Side-chain replacements in a nanobody against a fission yeast protein

The target is the mitochondrial NADH-ubiquinone oxidoreductase 24 kDa subunit homolog C11E3.12 of Schizosaccharomyces pombe.

Target sequence: MKPIRFFKPENLQLAKAILARYPLRFQSAALVPLLDLAQRQHGTWIPPTAMYEIASLAGVSIDYVHSLILAYPNDFFWRPKKPRVRICNSWMCQQAAEEQGNSNWDSQCRSVATKYGFDVENTGCLGNCFQGPAMWINDKIYGVNTKEKLVDIMEALTQKKN

Starting nanobody, numbered sequentially along the chain: EVQLVESGGGLVQPGGSLRLSCAASGFTFSSFAMGWFRQAPGQEREFVAIITWSGGNYDYEDSAKGRFTISRDNAKNTVYLQMNSLKPEDTGVYFCAASMGIWYDSRGYIYWGQGTQVTVSS

Computed backbone of the complex, before any changes:
């Protein structure tokens, strides 16, 4: 029988160091930093093998680990994020698009992003509206002012040509 | 092949002392937390003591506190249980076990020894 392995050797040592900071009878207190470490190793989400190894290391049930992930839905993800675009619809970004001669910018962005398989939604101010039009693509903020630039970004992110 | 081999058990009178040893082979000993469990006839295995990978942290069941000392020597792949002030209720088979994590429950331990008998009687 072999133990479940998710953590790379260097991260397993970090995980053990995290556990050492907490009392042996309260190792559940280490779960949040352990989940963060696992998500950072895997990229953007926490796979089942990581959940099993964390549960084993901390002496808790797998159900407890999963429930903790669900309790922090803005921080921890238990499946790959669906790719999405969030288009700023603030008044300032709408004005910026109109000043650039593109009053149908939202529609154009939706058309392009949908062709590349992104979910599209609107959002309020992103804190970059004075340099707009702004959008959030996979949780990074972009100032995108041409259809061609958006296509270039989408192709780079998906490695598809349209 | 993974092996955990306990030794040092025996018959001792109340108030006496025993030192249990557990020699490990077949796995990276320093990567595992080690525990001692005790089983009396007709009873489930009960937690006695745990020591972390480096030996820096350890804990005991309540009745063992102040009487038992768990230690490990990672250079010798060995974990020890020094048992002092022994009582008849300490009688049972003592098992060494290895876990990847911190477990007070026997279900968290993946490698087990065969056990060594400790009998405390007058």
């Amino acid at each position: 029988m072999k133990p479940i392995r998710f953590f790379k050797p260097e991260n397993l040592q970090l995980a053990k160091a995290i556990l050492a900071r907490y009392p042996l009878r309260f190792q559940s207190a280490a779960l949040v930093p352990l989940l963060d470490l696992a998500q950072r190793q895997h990229g953007t989400w926490i796979p089942p093998t990581a959940m099993y190894e964390i549960a084993s290391l901390a002496g808790v049930s797998i159900d407890y680990v999963h429930s903790l992930i669900l309790a922090y839905p803005n921080d921890f993800f238990w499946r790959p994020k669906k790719p999405r675009v969030r288009i700023c619809n603030s008044w300032m970004c709408q004005q910026a698009a109109e000043e650039q001669g593109n009053s149908n910018w939202d529609s154009q962005c939706r058309s392009v992003a949908t062709k590349y398989g992104f979910d599209v939604e609107n959002t309020g101010c992103l804190g970059n509206c004075f340099q707009g039009p702004a959008m959030w693509i996979n949780d990074k903020i972009y100032g995108v002012n041409t259809k061609e630039k958006l296509v270039d970004i989408m192709e780079a992110l998906t490695q598809k040509k349209n | 092949e993974v092996q955990l081999v306990e030794s040092g058990g025996g018959l001792v009178q109340p108030g006496g002392s025993l030192r249990l040893s557990c020699a490990a082979s077949g796995f990276t000993f320093s990567s595992f937390a080690m525990g001692w469990f005790r089983q009396a006839p007709g009873q489930e295995r009960e937690f006695v003591a745990i020591i972390t990978w480096s030996g820096g942290n350890y804990d005991y069941e309540d009745s063992a506190k102040g009487r038992f000392t768990i230690s490990r020597d990672n250079a010798k792949n060995t974990v020890y249980l020094q048992m002092n002030s022994l009582k008849p209720e300490d009688t049972g088979v003592y098992f060494c076990a290895a876990s990847m994590g911190i477990w007070y429950d026997s279900r968290g331990y993946i490698y087990w020894g065969q056990g060594t008998q400790v009998t405390v009687s007058s």

All structures and changes in binding here are computed predictions, not laboratory measurements.

Problem. The starting nanobody is the first parent. What does M100L, in its CDR3 loop, do?

Solution. Predicted affinity is about the same. Leucine rests against target P3 as methionine does, so one aliphatic side chain seems to stand in for the other. The parent keeps M100.

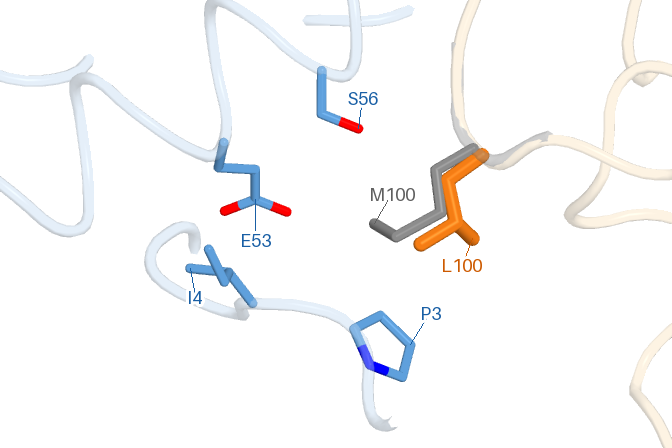
M100L beside target P3, E53 and S56, with the old side chain gray, the new one orange and target residues blue. These views use one predicted model apiece and draw its polar contacts as dashes; some don't hold up in repeat predictions, and the text doesn't count them.

Problem. How does the isomeric replacement M100I compare?

Solution. It is expected to reduce affinity and is dropped. Isoleucine reaches target S56 and L57 as well as P3, while binder W53 loses touch with target L19. Branching close to the backbone may suit this loop poorly, but the contacts alone do not settle the cause.

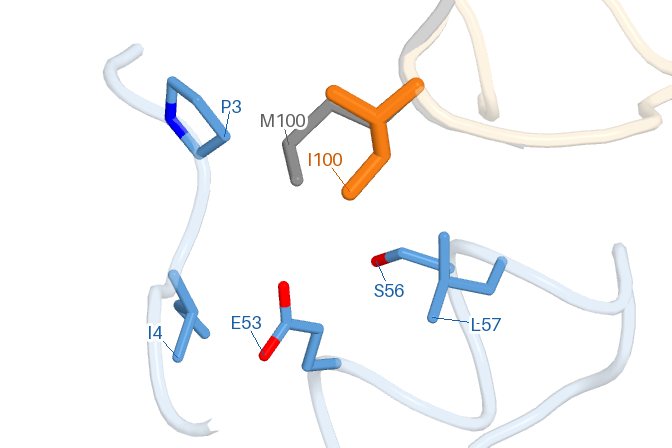
M100I with target P3, S56 and L57.

Problem. What happens when M100F puts an aromatic ring there?

Solution. The candidate draws level with the parent in the prediction, so M100 stays. The ring extends beyond target P3 to L12, E53 and L57. However, binder S31 loses its backbone hydrogen bond to target K16, and binder W53 leaves target L19, so gains and losses may cancel.

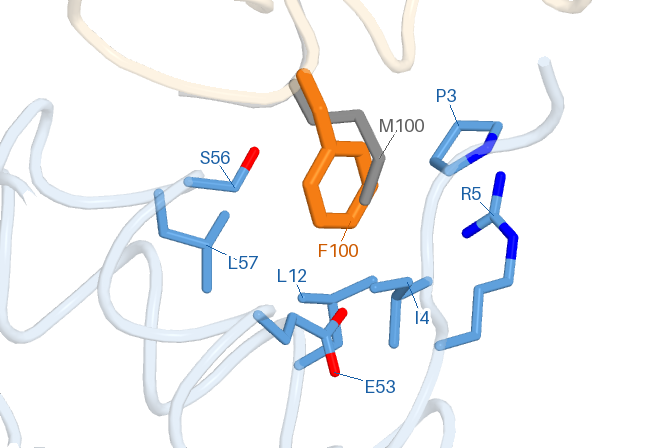
M100F among target P3, L12, E53 and L57.

Problem. How does M100W fare?

Solution. It is expected to enhance affinity greatly, and this candidate becomes the parent. Where methionine meets only target P3, tryptophan lies against P3, R5, L12 and L57 and hydrogen bonds to target E53. Its indole combines a broad surface with an NH donor, which plausibly explains its advantage over phenylalanine and the aliphatic residues.

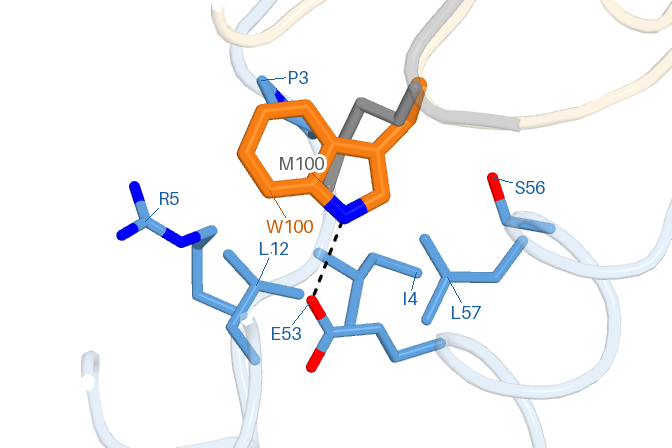
M100W among target P3, R5, L12, E53 and L57.

Problem. With W100 in place, what follows from F32V in CDR1?

Solution. The candidate comes out behind in the prediction and is set aside. Phenylalanine touches target P3, whereas valine makes no lasting target contact. Binder W100 also loses target R5 and L12, and binder S31 loses its bond to target K16, suggesting that the ring supports its neighbours.

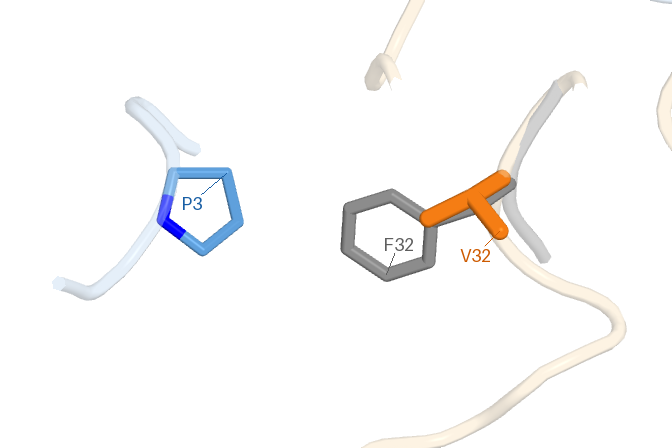
F32V beside target P3.

Problem. What is the effect of the CDR3 replacement I102D?

Solution. It is expected to hurt badly, so I102 stays. Isoleucine sits against target L24 and Q27, and its backbone hydrogen bonds to that of target L57. With aspartate, the nanobody cannot be placed reliably. A charge is probably costly beside the nonpolar leucine, though the new contacts are unknown.

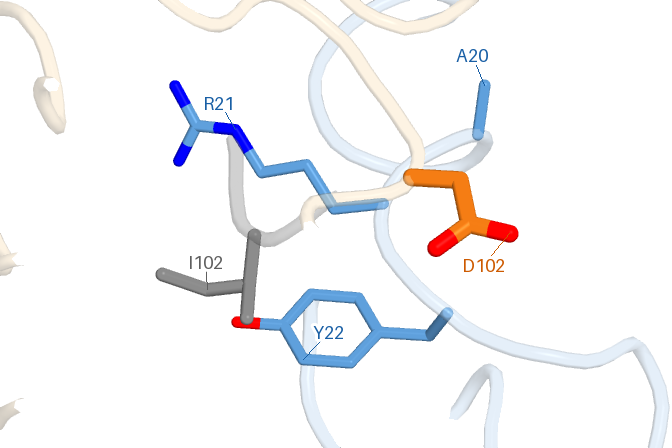
I102D with target A20, R21 and Y22, the old binder superimposed on the new pose.

Problem. Back in CDR1, how does F32Y compare with the parent?

Solution. It comes out slightly ahead in the prediction and is carried forward. Tyrosine keeps the aromatic ring and adds a hydroxyl, yet only grazes target P3, which phenylalanine rests against. The contacts do not explain this small gain.

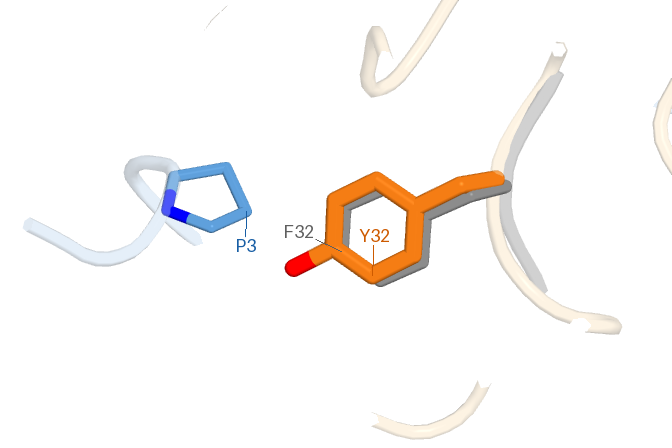
F32Y beside target P3.

Problem. What does S31E+I102F, spanning CDR1 and CDR3, do?

Solution. The pair is expected to reduce affinity sharply and is discarded. In the parent, S31 makes a backbone hydrogen bond to target K16, while I102 touches target L24 and Q27 and bonds backbone to backbone with target L57 and G59. The candidate has no dependable binding geometry. Phenylalanine may crowd that close fit, but neither replacement can be blamed alone.

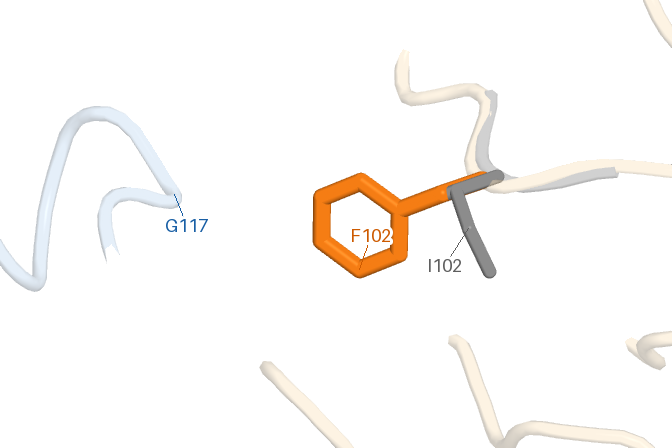
I102F with target G117, the old binder overlaid on the new pose.

Problem. How does S31N+W100L turn out?

Solution. It falls far behind in the prediction, and the parent stands. The modelled complex is too uncertain to show whether N31 keeps the bond to target K16. Leucine has neither tryptophan's breadth nor its donor for target E53, a likely cost given the earlier candidates at position 100, although S31N may contribute.

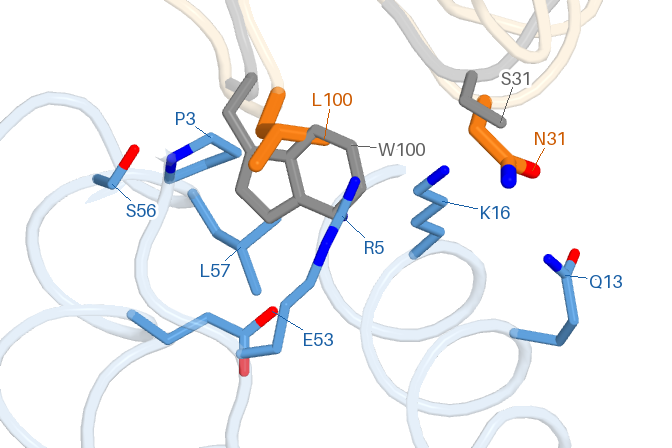
S31N+W100L with target P3, R5, K16, E53 and L57.

Problem. What about the adjacent CDR3 replacements I102L+W103I?

Solution. Together they are expected to hurt severely, and neither is kept. Next to the I102 contacts, the parent's W103 covers target S56, G59 and V60 and hydrogen bonds to the S56 backbone. No trustworthy arrangement emerges for the candidate. Hydrophobicity alone appears insufficient here, though the two effects cannot be separated.

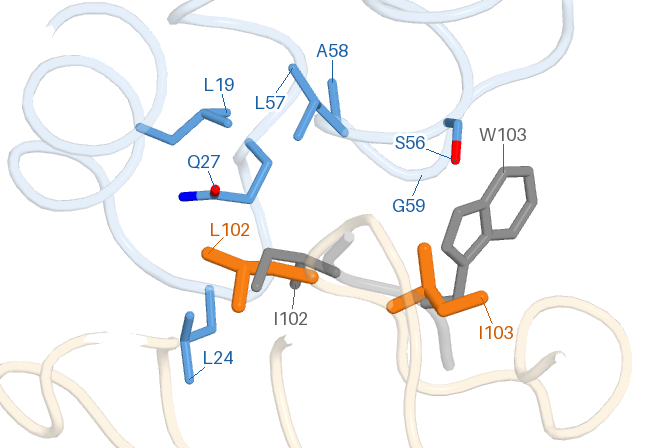
I102L+W103I with target L24, Q27, S56, L57 and G59.

Problem. What results from S31D+N57S, in CDR1 and CDR2?

Solution. The pair is expected to help slightly and gives the new parent. Binder D31 preserves the backbone hydrogen bond to target K16, binder S57 touches target L24 as asparagine does, and binder W100 gains target S56. An acidic residue may suit the nearby lysine, but the credit belongs to both replacements together.

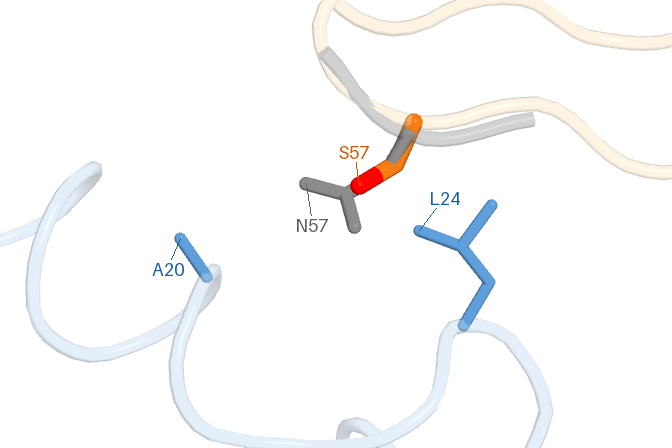
N57S beside target A20 and L24.

Problem. What does lengthening the acidic side chain with D31E do?

Solution. Predicted affinity hardly moves, so D31 remains. Glutamate keeps the backbone bond to target K16 and adds a salt bridge to target R5, while binder Y111 gains a hydrogen bond to the backbone of target M1. The cost of desolvating and ordering flexible charged groups may offset the new attraction.

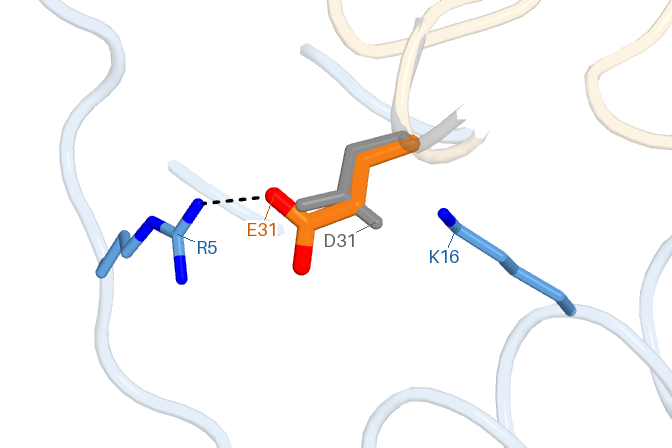
D31E with target R5 and K16.

Problem. How does the nanobody respond to W53E+W100N, in CDR2 and CDR3?

Solution. This candidate comes out far behind in the prediction and is not retained. The parent's W53 leans on target K16, and its W100 fills the patch around target P3, L12 and L57. With both replaced, the nanobody's position is uncertain. Losing two broad rings probably removes too much packing, but each one's share is unknown.

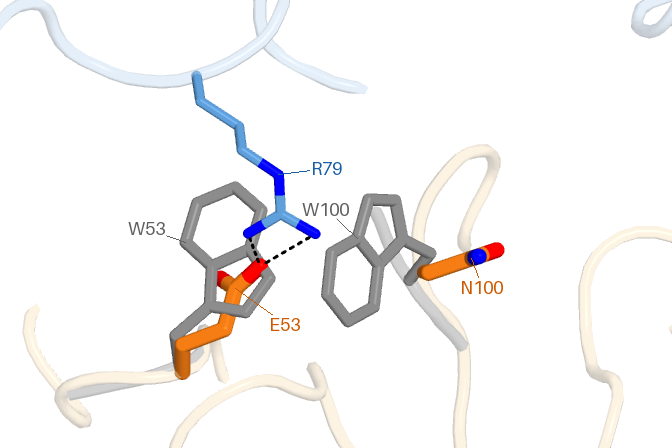
W53E+W100N with target R79, the old binder superimposed on the new pose.

Problem. What happens when Y104F removes a hydroxyl from CDR3?

Solution. It is expected to enhance affinity slightly and is adopted. Both rings lie against target L24 and R25, so the hydroxyl seems dispensable. The unchanged contacts offer no clear reason for the gain.

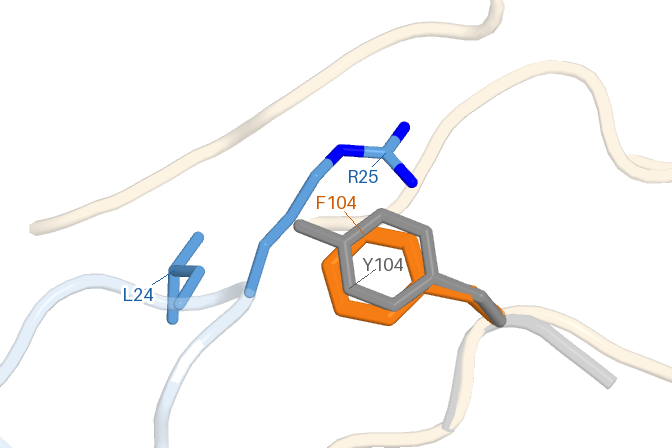
Y104F beside target L24 and R25.

The best design overall carries S31D+F32Y+N57S+M100W+Y104F. It comes out far ahead of the start in the prediction, and its interface is modelled with confidence.

Final sequence: EVQLVESGGGLVQPGGSLRLSCAASGFTFSDYAMGWFRQAPGQEREFVAIITWSGGSYDYEDSAKGRFTISRDNAKNTVYLQMNSLKPEDTGVYFCAASWGIWFDSRGYIYWGQGTQVTVSS

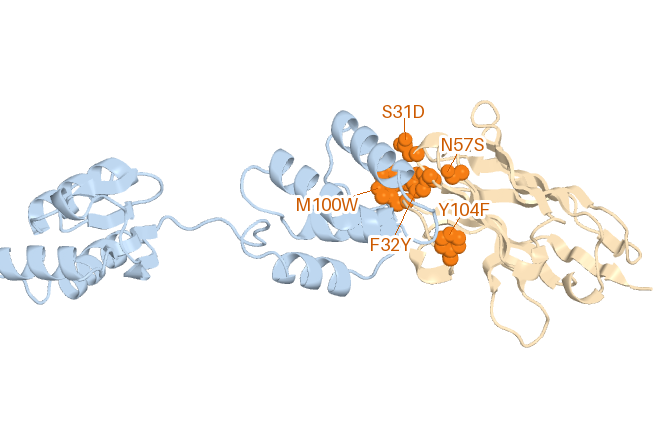
The whole final complex, with the target pale blue, the binder pale orange and side chains that differ from the start as orange spheres.

Against this target, the predictions favor an interface carried by CDR3. Above all, they favor tryptophan at binder position 100, spanning target P3, R5, L12, S56 and L57 and hydrogen bonding to target E53. They also favor keeping I102 against target L24 and Q27, with its backbone bonded to target L57. Binder W103 and W53 look worth preserving, although each is replaced only as part of a pair.

Around that core, the predictions favor an aromatic ring at binder position 32, with tyrosine slightly ahead, and show small preferences for F104 and for D31 together with S57. Binder D59 and Y60 hold target R25 through a salt bridge and a backbone hydrogen bond, though neither is varied.

The choices to avoid are aspartate at binder position 102, valine at 32, the smaller side chains tried at 100, and paired replacements that disturb I102 or the interface tryptophans. Extra contacts alone, even a new salt bridge, do not ensure higher predicted affinity.